# Nanobody design against a bacterial ester cyclase

Target, a bacterial ester cyclase: MAGTLEIKELARKLYEDFWTEHDDAVADEIIAADFVDHHVPPEYPPGPEGLRRWAANTRGGFPDFKIKIHRIIAEAEWLACHIEFGGTHTGDFNGIAPTGQYAGAQAISIFRVSEGQFIESWEFADVPGFLEPLGMVLSPVDG

Starting nanobody, numbered sequentially along the chain: EVQLVESGGGVVQPGGSLRLSCVASRITYRLVLMAWYRQTPGNQRDWLATIRLNGNTKYADSVKGRFTVSRDNAKNTVYLQMNSLRPEDTALYYCRDEFFQYWGQGTLVTVSS

All structures and binding outcomes described here were computed, not measured.

## 1. Val32Ile, Arg52Gln, Glu98Asp, Phe100Leu

The starting nanobody served as the template. Its Arg52 formed a salt bridge with target Glu43 and a hydrogen bond with Asn94. Binder Val32 lay against target Ile96 and Met136, Glu98 grazed the target's Pro41 loop, and Phe100 covered target Val127, Pro128, Leu131 and Leu138.

Predicted affinity fell sharply, and no reliable binding pose emerged. Losing the salt bridge may have contributed, but the four swaps could not be judged separately.

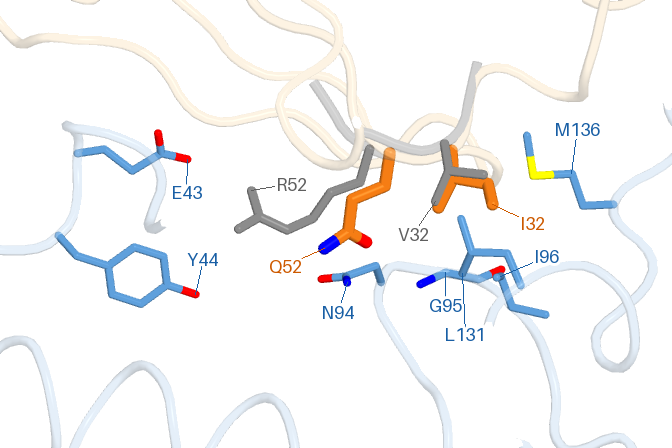
Binder swaps Val32Ile and Arg52Gln (old side chains gray, new ones orange) are shown with target residues in blue, including Glu43, Asn94, Ile96 and Met136. Each close-up shows one of several predicted models, with close polar atoms joined by dashes; some don't hold up in repeat predictions, and the text doesn't count them.

## 2. Arg52Leu, Leu53Val, Asn54Thr, Phe99Trp

In CDR2, binder Arg52, Leu53 and Asn54 lined the target loop from Asn94 to Ile96. In CDR3, Phe99 nestled against target Phe93, Asn94 and Leu131.

This variant ranked far worse and could not be placed with confidence. Leucine cannot replace arginine's charge pairing with target Glu43, and tryptophan may have been too bulky at position 99.

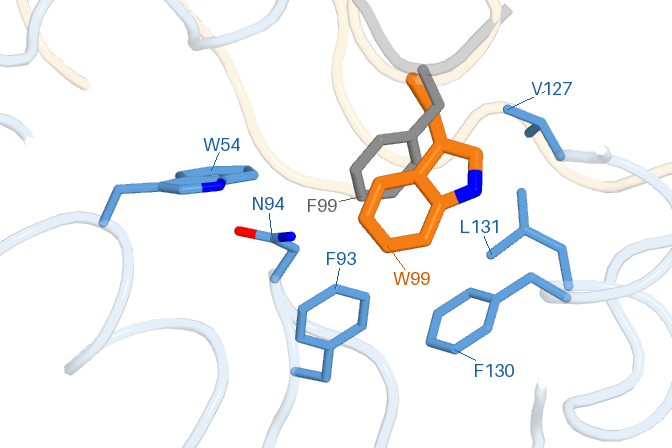
Phe99Trp is overlaid on the template's pose, near target Trp54, Phe93, Asn94 and Leu131.

## 3. Tyr29Phe

Binder Tyr29, in CDR1, rested on target Leu138. The swap removed only its hydroxyl group.

The change was predicted to impair binding, so the template stayed as it was. Phe29 still rested on target Leu138, leaving the decline unexplained by the contacts.

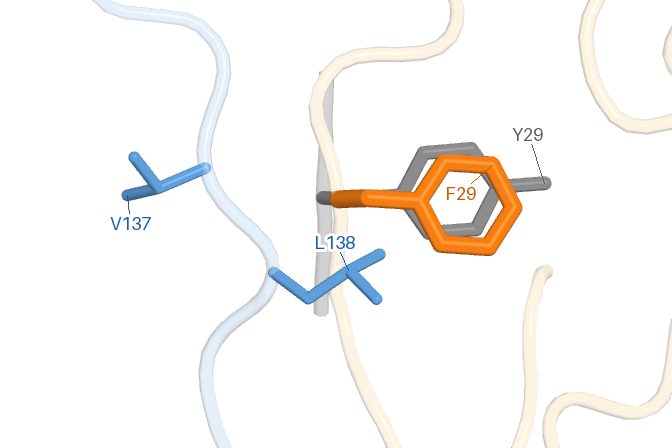
Tyr29Phe appears beside target Val137 and Leu138.

## 4. Arg26Tyr, Thr28Trp, Val32Asp

All three swaps fell in CDR1. Arg26 brushed target Pro140 and Val141, Thr28 shared a backbone hydrogen bond with target Ser139, and Val32 met target Ile96 and Met136.

Together they were predicted to destabilize the complex severely, leaving no credible pose. A plausible cause was the charged aspartate facing hydrophobic side chains, although the new aromatic rings could also have interfered.

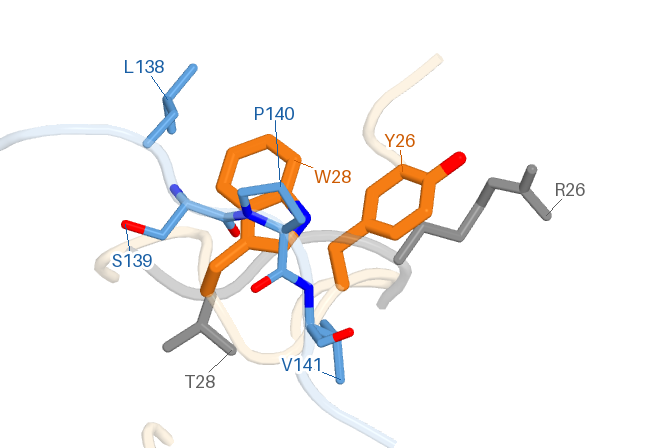
Thr28Trp and Arg26Tyr are superimposed on the template's pose, along target Leu138 to Val141.

## 5. Leu33Trp

Leu33, in the binder's CDR1, only just reached target Pro41 and Asn94.

Predicted affinity rose, and the variant became the template. Trp33 pressed against both residues and also reached target Trp54. The larger ring probably filled space that leucine had left open, outweighing the contacts lost between binder Ile27 and target Leu138, and between binder Arg30 and target Met136.

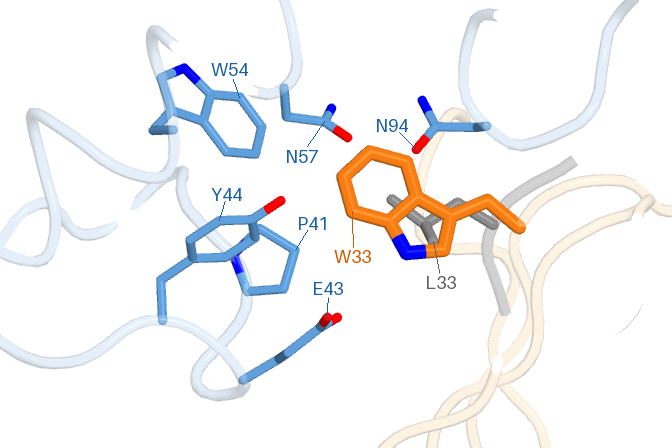
Leu33Trp is shown among target Pro41, Trp54 and Asn94.

## 6. Thr28Asn, Val32Leu, Arg52Tyr, Tyr102Phe

Binder Arg52 now paired with target Glu43 and hydrogen-bonded to Tyr44 and Asn94. Thr28 held its backbone bond to target Ser139, Val32 touched target Asn94, Ile96 and Met136, and Tyr102 in CDR3 skimmed target Leu138.

The combination ranked far below the template and gave no dependable pose. As in variants 1 and 2, position 52 lost its positive charge, a possible common cause that no single swap tested.

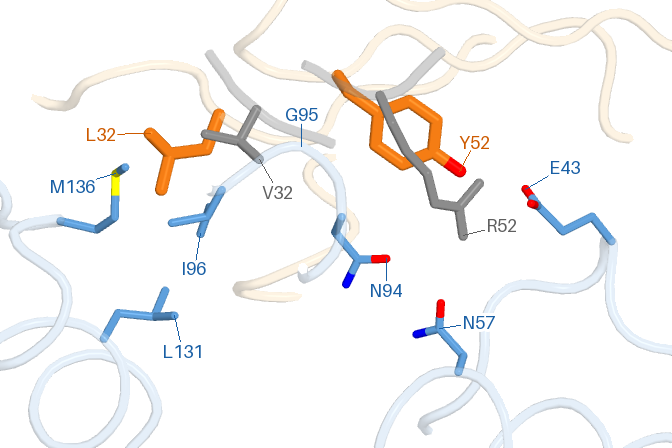
Arg52Tyr and Val32Leu are drawn with target Glu43, Asn94, Ile96 and Met136.

## 7. Tyr29Phe, Trp33Leu, Leu53Tyr

Binder Tyr29 leaned on target Leu138, Trp33 on target Pro41, Trp54 and Asn94, and Leu53 on target Gly95.

These swaps were predicted to stabilize the complex, and all three entered the template. Tyr53 spread over target Gly95, Ile96 and Met136 and made a backbone hydrogen bond with Asn94. Phe29 moved onto target Pro128, Leu131, Glu132 and Val137, while the restored Leu33 kept only target Asn94.

The CDR1 backbone also changed partners: Thr28 bonded to target Leu138 instead of Ser139, and Arg30 bonded to target Met136. Binder Arg52 lost its hydrogen bond to target Asn94, and Phe100 left target Leu138. Since Phe29 and Leu33 had each been the poorer choice in single swaps, Tyr53 or the combined rearrangement may explain the gain, though neither was isolated.

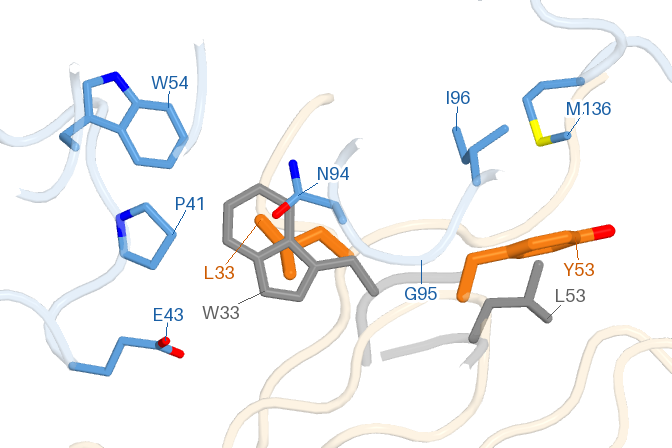
Trp33Leu and Leu53Tyr appear with target Pro41, Trp54, Asn94, Gly95, Ile96 and Met136.

## 8. Phe29Tyr, Lys58Leu, Arg96Ser, Phe99Tyr

Binder Phe29 sat on the target patch around Leu131, and Lys58 in CDR2 lay against target Glu43. In CDR3, Arg96 grazed target His38, and Phe99 contacted target Phe93, Asn94 and Leu131.

Predicted affinity dropped steeply, with no trustworthy pose to inspect. Removing a positive charge beside target Glu43 or adding a hydroxyl at a largely nonpolar contact could each have been costly.

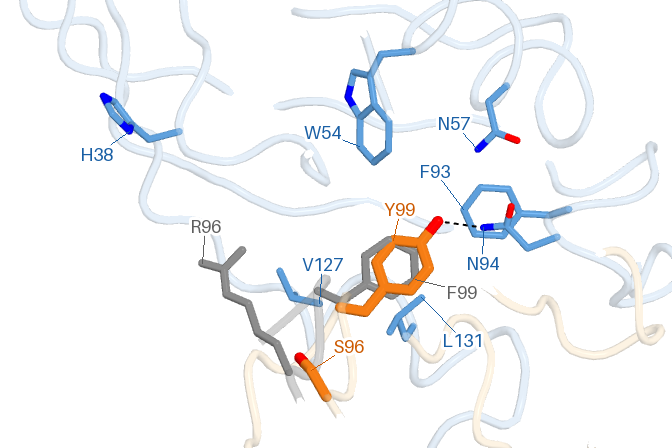
Phe99Tyr and Arg96Ser are shown with target His38, Phe93, Asn94 and Leu131.

## 9. Phe99Ala

This swap removed the binder ring that lay against target Phe93, Asn94 and Leu131, leaving a methyl group.

It was predicted to impair binding severely, and the nanobody no longer had a well-defined pose. Because nothing else changed, the loss traced to position 99, where alanine was probably too small to fill the hydrophobic site.

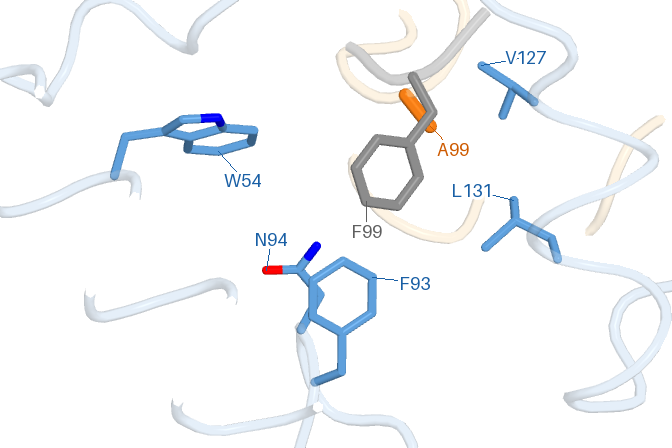
Phe99Ala is drawn among target Trp54, Phe93, Asn94, Val127 and Leu131.

## 10. Arg30Tyr, Leu33Gly, Thr50Arg, Phe100Met

Binder Arg30 touched target Met136 and Leu138, with a backbone bond to the former, and Leu33 met target Asn94. Thr50 in CDR2 hydrogen-bonded to target Glu43, while Phe100 covered target Val127, Pro128 and Leu131.

The variant ranked much worse, and its placement was uncertain. Glycine may have loosened CDR1, or arginine may have crowded the space threonine had occupied, despite complementing the glutamate's charge.

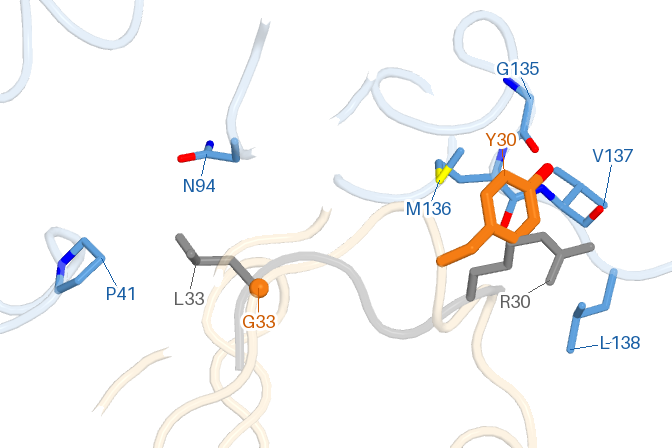
Arg30Tyr and Leu33Gly are laid over the template's pose, near target Pro41, Asn94, Met136 and Leu138.

## 11. Leu33Ile, Arg96Tyr, Glu98Asp

Binder Leu33 rested on target Asn94, binder Arg96 brushed target His38, and binder Glu98 lay against target Pro41.

The set was predicted to destabilize the complex greatly. Local contacts changed little: Ile33 added target Pro41, while Tyr96 and Asp98 kept the old partners. However, binder Arg30 lost its backbone bond to target Met136, Thr28 slipped back to target Ser139, and Arg26 bonded to target Val141. This shift in CDR1 pairing may have mattered more than the local packing.

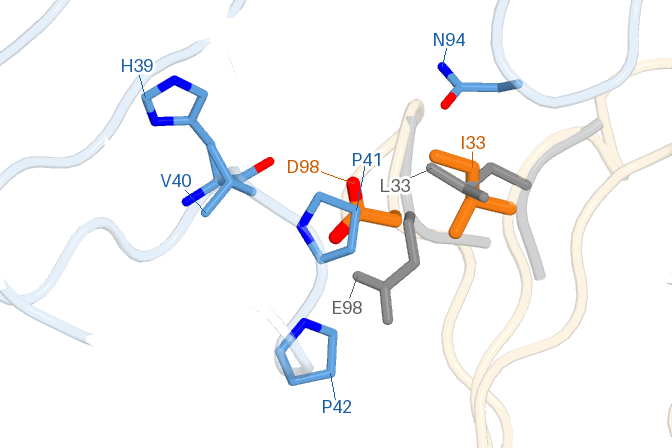
Glu98Asp and Leu33Ile appear beside target His39, Pro41, Pro42 and Asn94.

## 12. Arg52Lys, Glu98Gln, Phe99Leu, Phe100Leu

Binder Arg52 formed the salt bridge with target Glu43 and touched Asn94, and Glu98 lay on target Pro41. Phe99 met target Phe93, Asn94 and Leu131, while Phe100 covered the target helix at Val127, Pro128 and Leu131.

This variant was predicted to improve binding and became the template. Lys52 stayed against target Asn94 without the salt bridge, so that bridge was dispensable here. Leu99 retained target Phe93 and Leu131, and Leu100 kept the helix contacts.

Gln98 remained on target Pro41 and hydrogen-bonded to Glu43. Binder framework residues Tyr37 and Trp47 also bonded to that glutamate as Thr50 released it, and Gln101 settled against target His39. Replacing an acid with a neutral hydrogen-bond donor may have let the target glutamate join this network, although no swap could be credited alone.

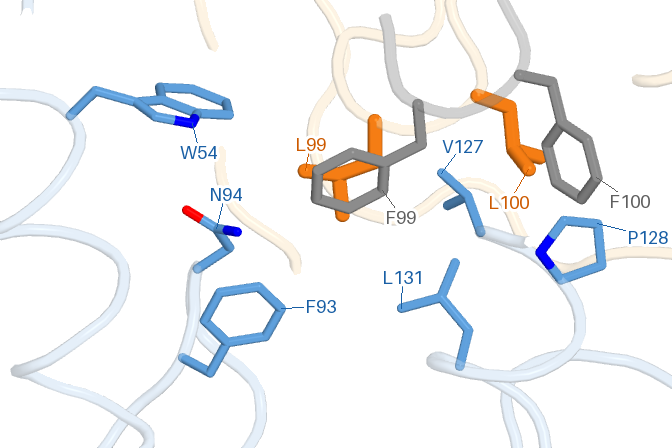
Phe99Leu and Phe100Leu are shown against target Phe93, Val127, Pro128 and Leu131.

## 13. Thr28Pro, Phe29Asp, Leu33Met, Leu99Tyr

Binder Thr28 shared a backbone bond with target Leu138, and Phe29 by now only skimmed target Met136 and Val137. Leu33 touched target Asn94, and Leu99 met target Phe93 and Leu131.

Predicted affinity fell a long way. Tyr99 contacted target Trp54 and Phe93 and hydrogen-bonded to Asn57 and Asn94, but left Leu131. Asp29 and Met33 made only glancing contact. Pro28, which lacks a backbone NH, touched target Leu138 without bonding, and binder Arg30 lost its bond to target Met136. The new polar contacts apparently could not offset the lost backbone pairing and hydrophobic packing.

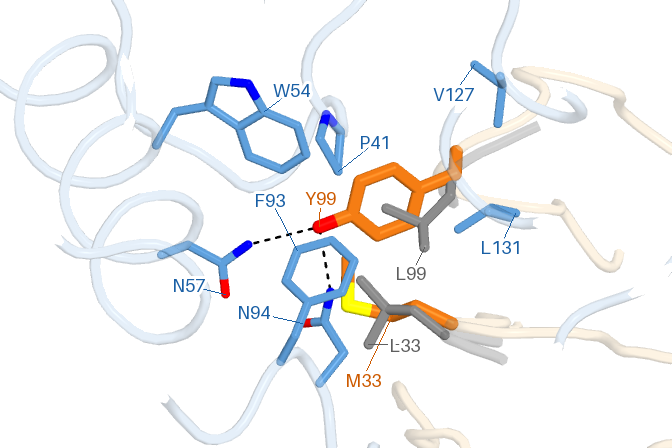
Leu99Tyr and Leu33Met are drawn with target Pro41, Trp54, Asn57, Phe93 and Asn94.

## 14. Ile27Met, Thr28His, Tyr53Asn, Gln101Tyr

Binder Ile27 grazed target Leu138, the backbone partner of binder Thr28. Tyr53 bonded to the backbone of target Asn94 and covered Gly95, Ile96 and Met136, while Gln101 touched target His39.

The result ranked far worse, without a convincing pose. Asparagine probably could not cover the surface that tyrosine had, though the other swaps may have shared the blame.

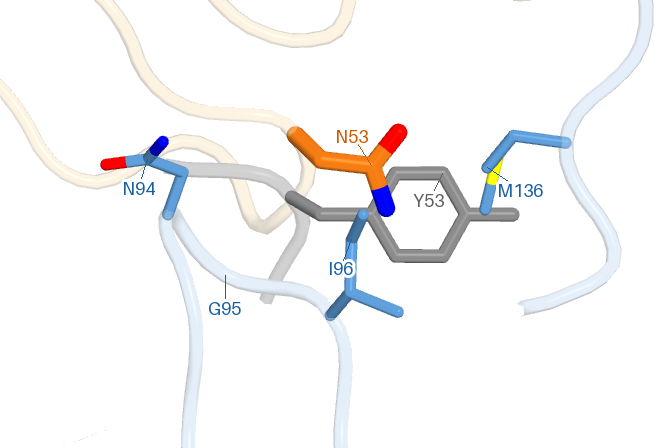
Tyr53Asn appears with target Asn94, Gly95, Ile96 and Met136.

## 15. Gln98Met

Binder Gln98 lay against target Pro41 and hydrogen-bonded to Glu43.

This lone swap was predicted to destabilize the complex severely, and no reliable pose remained. Methionine is similar in size but has no side-chain hydrogen-bond donor, suggesting that the bond to target Glu43 was important.

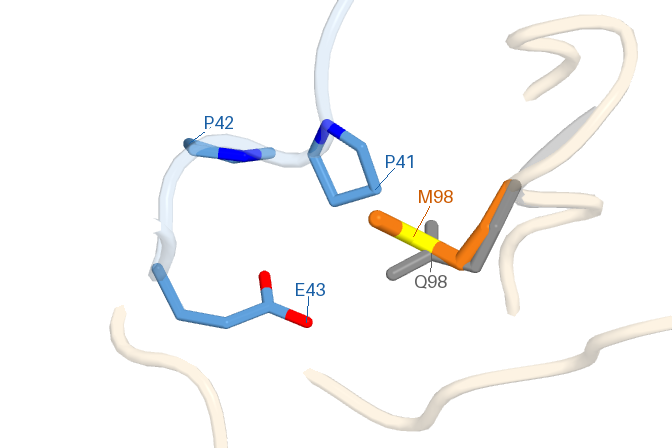
Gln98Met is overlaid on the template's pose, beside target Pro41, Pro42 and Glu43.

## The best design and what the target favored

Variant 12 was the best overall, ranking far better than the start and giving a confidently predicted interface. It carried Tyr29Phe, Arg52Lys, Leu53Tyr, Glu98Gln, Phe99Leu and Phe100Leu.

Final sequence: EVQLVESGGGVVQPGGSLRLSCVASRITFRLVLMAWYRQTPGNQRDWLATIKYNGNTKYADSVKGRFTVSRDNAKNTVYLQMNSLRPEDTALYYCRDQLLQYWGQGTLVTVSS

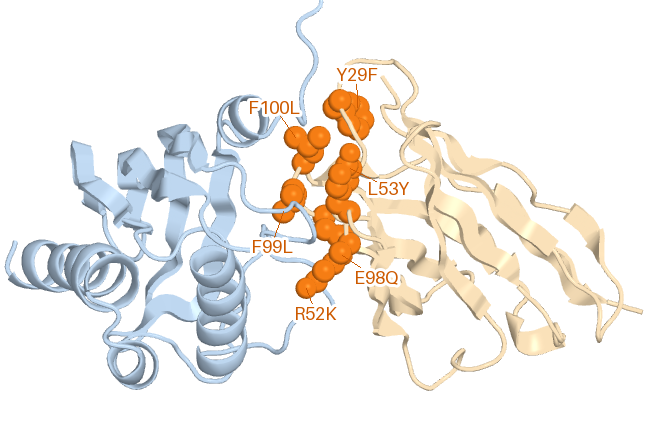
The whole final complex is shown with the target pale blue, the binder pale orange and the side chains that differ from the start as orange spheres.

The predictions favored substantial hydrophobic side chains at binder positions 99 and 100, facing target Phe93 and the helix around Leu131, with leucine sufficing in the final combination. They also favored hydrogen-bond donors around target Glu43, supplied by binder Gln98, Tyr37 and Trp47. The target's Asn94 to Ile96 loop was best matched by tyrosine at binder position 53, lysine or arginine at 52, valine at 32 and a hydrophobic residue at 33. In CDR1, the preferred arrangement paired the backbone at positions 28 and 30 with target Leu138 and Met136.

The clearest things to avoid, each shown by a single swap, were a very small residue at binder position 99 and loss of the donor at 98. Combined swaps argued more tentatively against tyrosine or tryptophan at 99, an uncharged residue at 52, aspartate in CDR1 and proline at 28.